# Minibinder mutations at the arginine-edged site of a HybE chaperone

An arginine stood at the edge of this site, on a loop just past a helix rich in alanine and leucine. The target was a HybE family chaperone for [NiFe] hydrogenase assembly, from Pseudomonadota, possibly one domain of the full protein.

Target sequence: MLLIHERDPAALVASAYRRIERERMAGLPVHNEELAVETVGFQRWADHWLGIVIAPWCMSLLLLPGSAGTWIAATENARIFHRFPAGDFAFLGSEEPEIGEYQSCALFSPMSQFASQSDAVLTAHAALLALIRAPEEPASQLAQKALSSPARRKFLTGNA

Starting minibinder, 83 residues: NEKEEEFLEEILEELREEFPDVPEEHLEDLVEIVREALKKPFSELAKYYYKILEFAEEVFSEYVEVFPGALGRIFFKILKFKQ

Computed backbone of the complex, before any changes:
Amino acid sequence: MLLIHERDPAALVASAYRRIERERMAGLPVHNEELAVETVGFQRWADHWLGIVIAPWCMSLLLLPGSAGTWIAATENARIFHRFPAGDFAFLGSEEPEIGEYQSCALFSPMSQFASQSDAVLTAHAALLALIRAPEEPASQLAQKALSSPARRKFLTGNA
Amino acid sequence: NEKEEEFLEEILEELREEFPDVPEEHLEDLVEIVREALKKPFSELAKYYYKILEFAEEVFSEYVEVFPGALGRIFFKILKFKQ
């Protein structure tokens, strides 16, 4: 089902991934017990929503529909490529009741390299910054904020 | 090691292409930050990316406007090399 998100979908994404954790992932070898579901940096990207979900089994870029007119649906078992300043990234289509159709690109799967939630969050922030060309603040200020705060610092920009 | 040096030379060549107006010595200084990052555990790599950005903002910005996207390819290459 195609759901068009007019508002930041981060809370719905977190709800979906916590349900996936309960129903499908808890107790599996890939589940990193040091990590929890958390969203990072959801923001408008063109007509849609781009952000990262951290889960005990993966860290993924997510693209969610913000407009029906420009959303390009992913065909089952086919990759769709999205071009970013950092390169082309292959996305796969998925669907969950809370968020409808969306596209995901796994940055890490599994998550055994992350010993703490704060390390995963720092890496997610760095990955988003690396992916998107023009940050709003100088790099030195972004580095200071990321290193000085173990808490989840969101890119809540009001989305352009 | 030979694999590491080949990687660092690839990074230097990419920096030359992206930042043709930045003096070679500054590009080489950034490559040394990357070399240091390769010695670190995976959990510390994000901190080194912020060091790379801070260096570029302080040193490269006298010659060019610095965009994180250009340095973002380097970050993802480091991550892939370390995996």

Every structure and binding effect described here was a computational prediction, not a measurement. The binder faced the target mainly with helices 3 and 4. Each mutant was compared with its parent, the best design up to that point, and its mutations were carried forward only if it improved on that parent.

## Along the target's helix and flanking loops

The first mutant combined Leu53Trp and Phe75Ile. Binder Leu53 had grazed the target's Leu129 and Ala139, while Phe75 lay across its Ala126, Ala127 and Ala130. With these mutations, the binder was predicted to hold the target less firmly. No reliable binding pose emerged. Alanines leave a shallow surface that a flat ring may cover better than a branched isoleucine, though the bulky tryptophan could also have interfered.

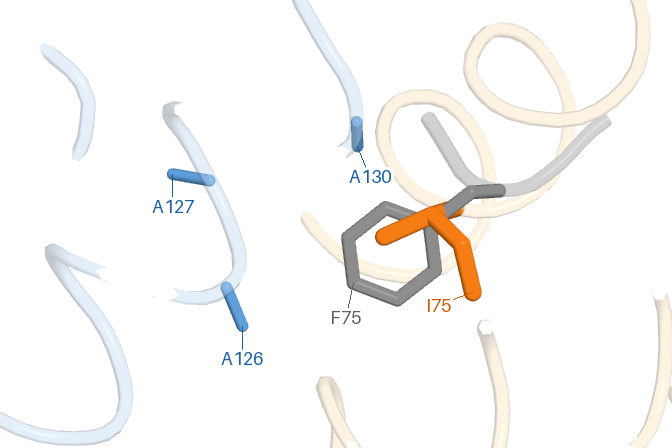
Phe75Ile beside Ala126, Ala127 and Ala130, with the old side chain gray, the new one orange and target residues blue. Here and below, any dashes link polar atoms that lie close in one sampled model; the text counts only contacts that most of the models share.

Phe67Leu and Phe75Leu changed a binder loop residue with no lasting target contact and the same ring over the alanines. Carrying them, the mutant was probably a much weaker binder than the parent. Its placement was uncertain. Both aliphatic replacements at 75 had now accompanied a loss, suggesting that the ring mattered, although neither was tested alone.

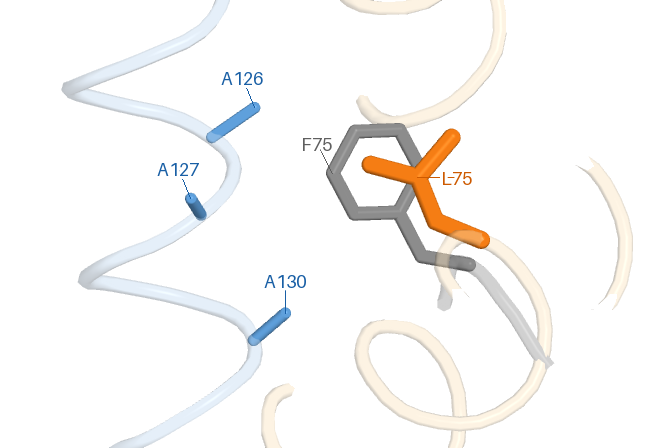
Phe75Leu superposed at the target's Ala126, Ala127 and Ala130.

Ala46Met and Arg73Met came next. Binder Ala46 had brushed the target's Leu122 and Ala126, and Arg73 had rested on its Ala86. The computed association was strongly disfavored relative to the parent, and the model found no dependable arrangement. Methionine may have been too long for the space at 46, or a poor substitute for the charged arginine.

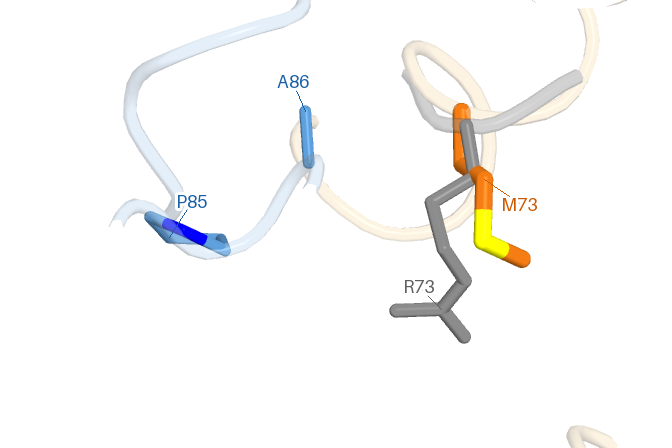
Arg73Met superposed near the target's Pro85 and Ala86.

Glu54His and Gly69Glu altered a binder glutamate that leaned on the target's Ser140 and a glycine just within reach of its Pro85, Ala86 and Arg133. Predicted affinity fell. Without a trustworthy pose the cause remained open, but a charged side chain may have suited the mostly nonpolar surroundings of position 69 poorly.

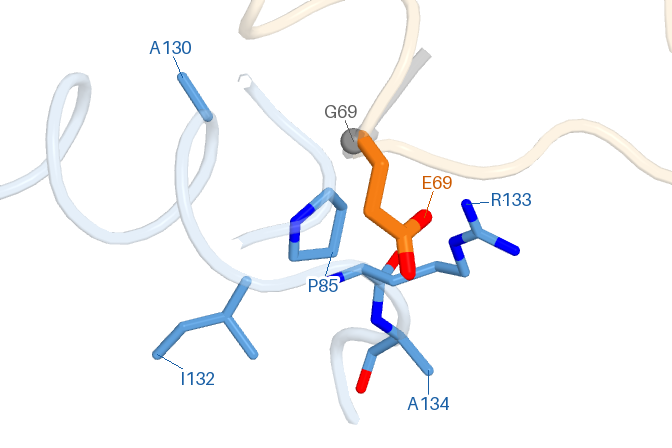
Gly69Glu superposed among the target's Pro85, Ala130 and Arg133.

Phe42Leu and Pro68Tyr acted at opposite ends of the interface. Binder Phe42 had met the target's Phe108, Gln113 and Phe114, and Pro68 its Arg133 and Pro135. The computed outcome was strongly positive for binding, and this mutant became the parent.

The binder shifted. Leu42 kept the contact with Phe108, while Tyr68 hydrogen-bonded to Arg133 and lay against it and Ala134. Binder Glu57 also formed a salt bridge with Arg133, Ser43 reached the target's Phe114, and Glu65 reached its Pro135. Tyrosine offers an arginine both a broad face and a polar partner, which plausibly helped, but the smaller residue at 42 may have shared the credit.

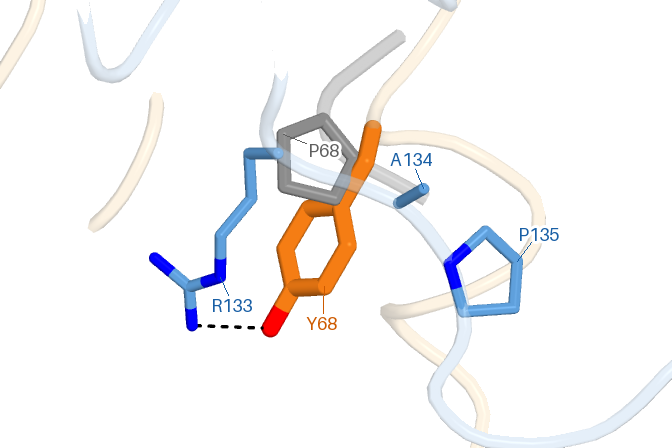
Pro68Tyr at the target's Arg133, Ala134 and Pro135, with the two binders overlaid.

## The central face around Ala130

Tyr49Phe was paired with Gln83Arg. Binder Tyr49 had covered the target's Leu129 and Ala130, and the terminal Gln83 had hydrogen-bonded to the backbone of its Leu107. With both included, the binder was expected to underperform the parent by a wide margin. In a shifted pose, Phe49 retained only Ala130, Arg83 lay on the target's Phe108 without the backbone bond, and binder Ser43 left Phe114. Either the lost hydrogen bond or the reduced coverage of the helix could have been responsible.

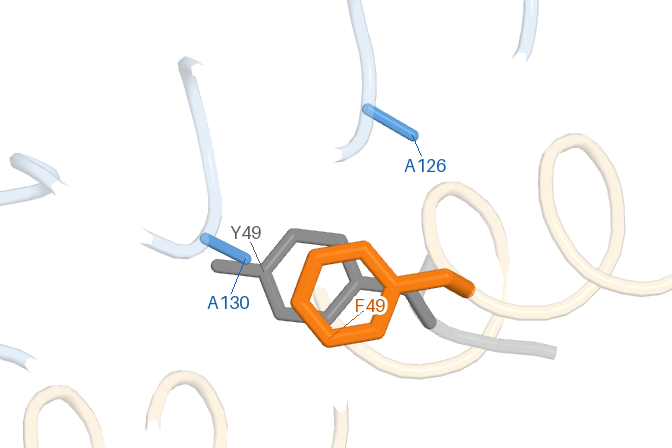
Tyr49Phe near the target's Ala126 and Ala130, with the two binders overlaid.

Tyr49Glu and Gly72Tyr changed that tyrosine again, along with a binder glycine that skimmed the target's Ala86 and Ala130. The mutant was predicted to hold the target far less firmly and had no well-defined pose. It put a charge against a nonpolar patch and a large ring where there had been no side chain, and either could have disrupted the fit.

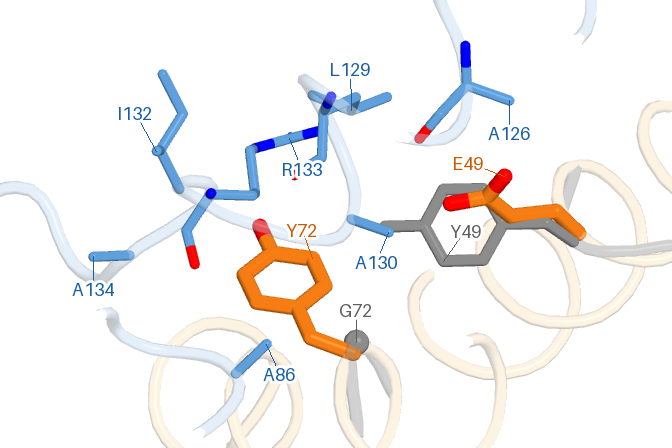
Gly72Tyr and Tyr49Glu superposed around the target's Ala86, Leu129 and Ala130.

Tyr49Phe with Gly72Tyr revisited the same contacts while keeping an aromatic ring at 49. This too was probably a much weaker binder than the parent, and it could not be placed reliably. Since Phe49 had allowed a defined pose earlier, crowding by Tyr72 was a reasonable suspect. Glycine there may have let helix 4 approach the target closely.

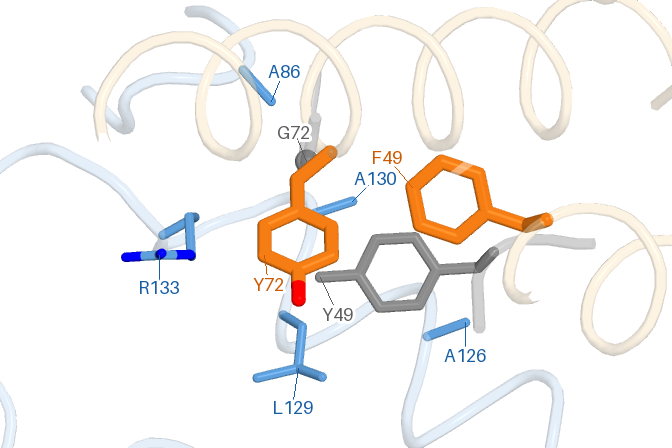
Gly72Tyr and Tyr49Phe beside the target's Ala86, Leu129 and Ala130.

Leu42Phe restored the original residue next to the target's Phe108, while Phe76Arg replaced a binder ring nestled among the target's Ala86, Phe89, Leu107, Ala127, Ala130 and Leu131. The modelled association was heavily disfavored, with no credible pose. Phe42 had been compatible with the starting complex, so the likelier cause was the cost of burying arginine's charge in a hydrophobic pocket.

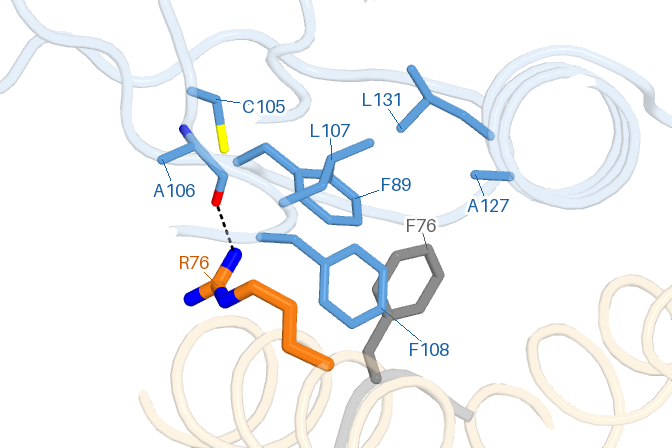
Phe76Arg among the target's Phe89, Leu107, Ala127 and Leu131.

## The polar edges at Arg133 and Asp119

Ser61Pro and Tyr68Pro changed a helix 3 serine with no regular target contact and the binder tyrosine bonded to the target's Arg133. Predicted affinity dropped sharply. Pro61 made no stable contact, and Pro68 only grazed Arg133. As the binder moved, Leu42 gained the target's Phe114 and a backbone hydrogen bond to Thr123, and Ala46 traded Leu122 for Ala126. Binder Ser43 lost Phe114 and Tyr50 lost Ala126. Removing the tyrosine probably hurt, though proline could also have strained helix 3.

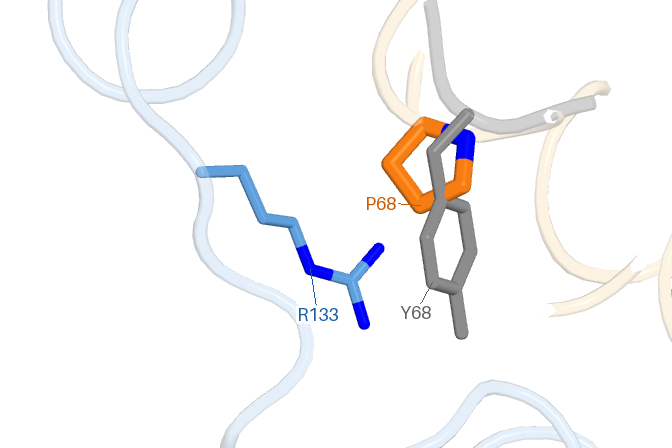
Tyr68Pro at the target's Arg133, with the two binders overlaid.

Glu57Ser and Tyr68Pro together replaced the binder's salt-bridge and hydrogen-bond partners for the target's Arg133. The computed result was strongly negative for binding, and the pose was unresolved. A short serine and a proline were unlikely to replace those interactions. Both reversions to Pro68 thus pointed to the tyrosine's value, without isolating it.

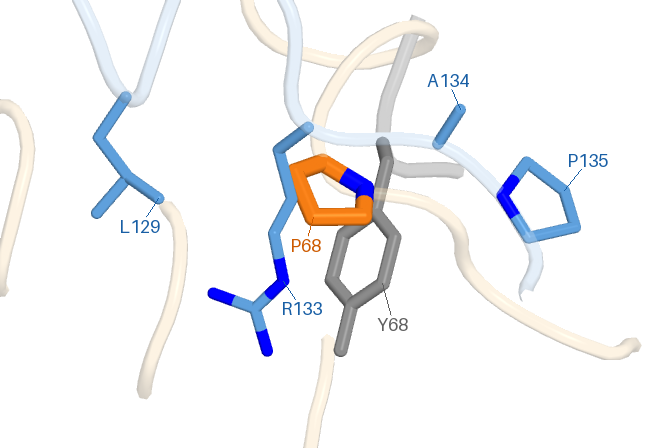
Tyr68Pro superposed near the target's Leu129, Arg133 and Pro135.

Leu30Ile and Glu44Lys involved binder residues in helices 2 and 3, neither in steady contact with the target. With this pair, the binder was expected to outbind the parent, and both mutations were kept. Ile30 remained off the interface, whereas Lys44 formed a salt bridge with the target's Asp119. The bridge from binder Glu57 to Arg133 dropped out of this model. Reversing the charge near an aspartate was the natural explanation for the gain, although Ile30 might have contributed within the binder.

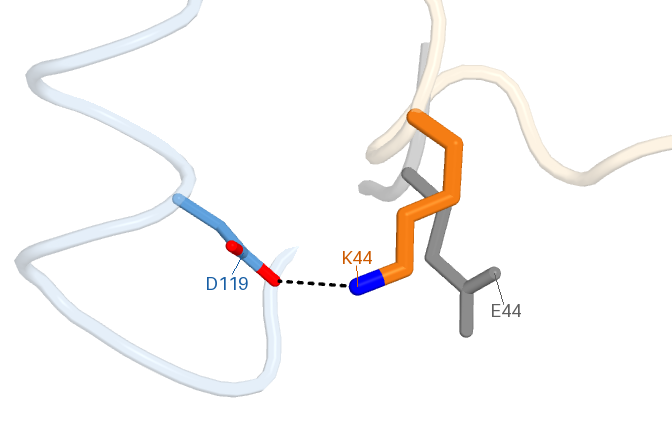
Glu44Lys beside the target's Asp119.

## The binder loop and helix 4 near Pro85 and Pro135

Glu65Pro and Gly69Pro replaced a binder loop residue resting on the target's Pro135 and the glycine close to its Pro85, Ala86 and Arg133. The mutant was predicted to hold the target more firmly and became the parent. In the adjusted pose, Pro69 settled against the target's Pro85, and Pro65 lightly touched its Pro138. Binder Val66 moved from the target's Leu142 to Pro135, while Tyr63 left Ala146 and Ser149. Proline restricts the backbone and is well tolerated in a helix's first turn, so the pair may have stiffened this corner while adding a compact nonpolar contact.

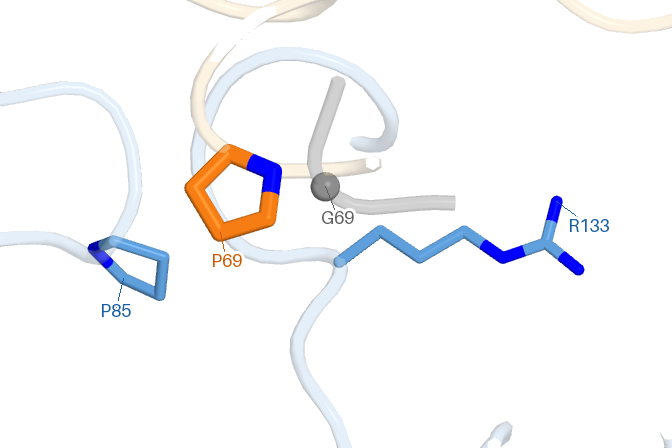
Gly69Pro near the target's Pro85 and Arg133.

Val66Ile and Arg73Ala changed the binder residues lying on the target's Pro135 and Ala86, respectively. Carrying them, the mutant was probably a far weaker binder. The pose shifted, Ile66 had no persistent contact, Ala73 scarcely reached Ala86, and binder Tyr68 lost its hydrogen bond to Arg133. As with the earlier methionine, replacing Arg73 coincided with a loss, but the loop mutation could also have displaced the tyrosine.

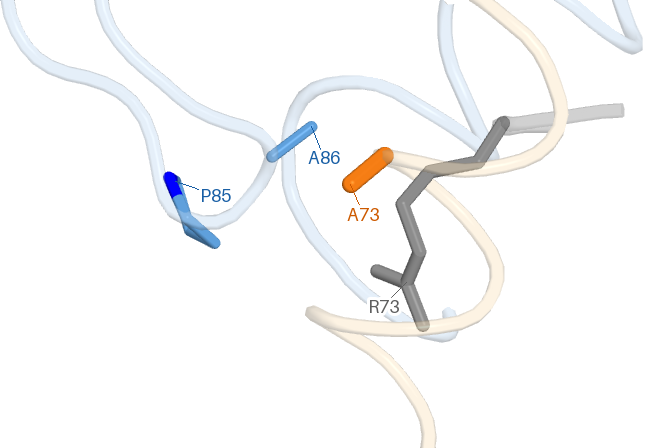
Arg73Ala beside the target's Pro85 and Ala86.

Pro65Val and Phe67Tyr both fell in the binder loop, where Pro65 had brushed the target's Pro138 and Phe67 had no consistent target partner. The predicted association was much less favorable than the parent's, and no clear pose was found. The old contacts explained little. Both residues may instead have shaped the loop, which would also fit the earlier loss with Leu67.

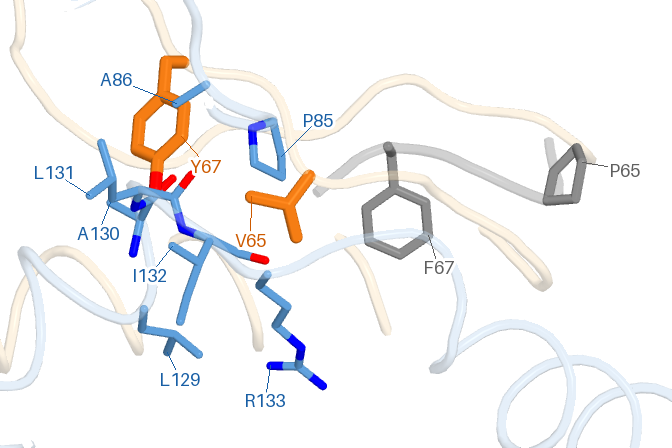
Phe67Tyr and Pro65Val superposed near the target's Pro85, Ala130 and Arg133.

Val64Leu and Val66Glu changed one binder valine with no steady target contact and another that lay against the target's Pro135. Computed affinity held about steady, so the parent stayed. Leu64 remained away from the target and Glu66 only skimmed Pro135, but binder Pro65 and Pro69 both reached Pro135, and Pro69 also met Ala134. These contacts may have compensated, suggesting that valine at 66 was not essential.

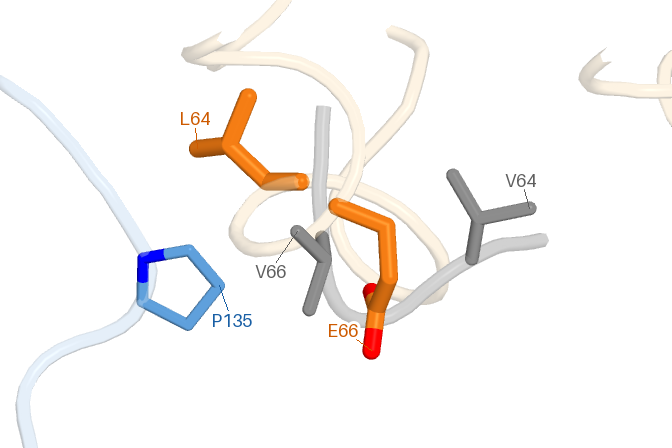
Val66Glu and Val64Leu near the target's Pro135.

Glu62Arg and Val64Phe altered binder residues at the end of helix 3 and in the loop, neither regularly touching the target. The computed effect on binding was strongly negative. Neither new side chain engaged the target, and binder Pro65 and Pro69 took over from Val66 at Pro135. A similar exchange had been harmless in the previous mutant, so the contacts did not explain this result. The charge reversal or the larger ring may have disturbed the binder itself.

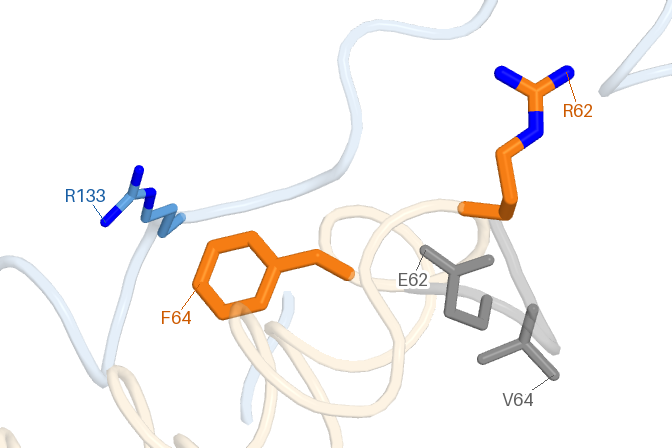
Val64Phe and Glu62Arg with the target's Arg133, the two binders overlaid.

Leu53Met and Pro69Ile replaced a binder leucine lightly touching the target's Leu129 and Arg133 and the proline against its Pro85. With these included, the binder was expected to fall far short of the parent. Met53 grazed only Arg133, and Ile69 met Pro135 instead of Pro85. In the shifted pose, binder Val66 lost Pro135 and Leu79 lost the target's Leu107. Like glutamate before it, isoleucine may have fitted position 69 less well than compact proline, though Met53 could not be excluded.

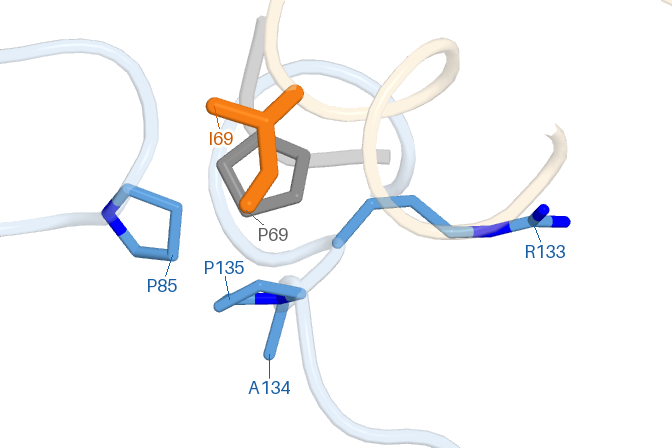
Pro69Ile among the target's Pro85, Arg133 and Pro135.

## The interface as a whole

The best design was the mutant that introduced Pro65 and Pro69. It carried Leu30Ile, Phe42Leu, Glu44Lys, Glu65Pro, Pro68Tyr and Gly69Pro, and was predicted to bind far better than the start, with a confidently modelled interface.

Final sequence: NEKEEEFLEEILEELREEFPDVPEEHLEDIVEIVREALKKPLSKLAKYYYKILEFAEEVFSEYVPVFYPALGRIFFKILKFKQ

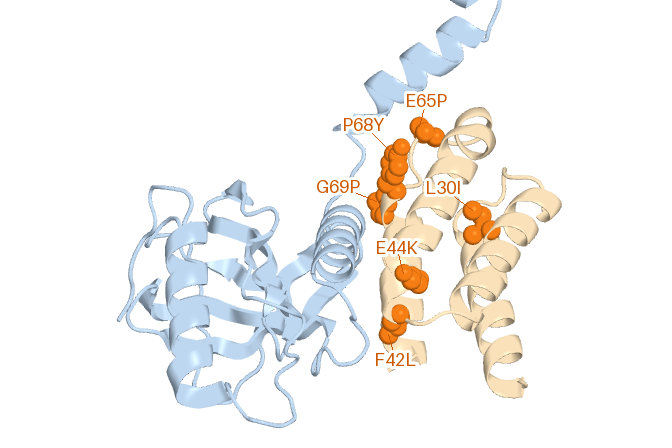
The final complex, with the target pale blue, the binder pale orange and side chains that differ from the start as orange spheres.

The predictions favored an aromatic center, with binder Phe76 in the pocket around the target's Phe89, Leu107 and Leu131, Phe75 over its alanines, and Tyr49 and Tyr50 along the same helix. Binder Leu42 and Leu79 added nonpolar contacts at Phe108, and Arg73 lay along Ala86.

At the edges, they favored complementary polar groups. The target's Arg133 took a hydrogen bond from binder Tyr68 and, in the final model, a salt bridge from Glu57, while its Asp119 paired with Lys44. Binder Ser43 and Gln83 hydrogen-bonded to the target's backbone at Gln113 and Leu107. Prolines at binder positions 65 and 69 were preferred around the start of helix 4.

They argued against charge at binder positions 49 and 76, bulk at 72, aliphatic replacements at 75, and giving up Phe67, Tyr68 or Arg73. Because every mutant carried a pair of mutations, each of these single-position preferences remained an inference.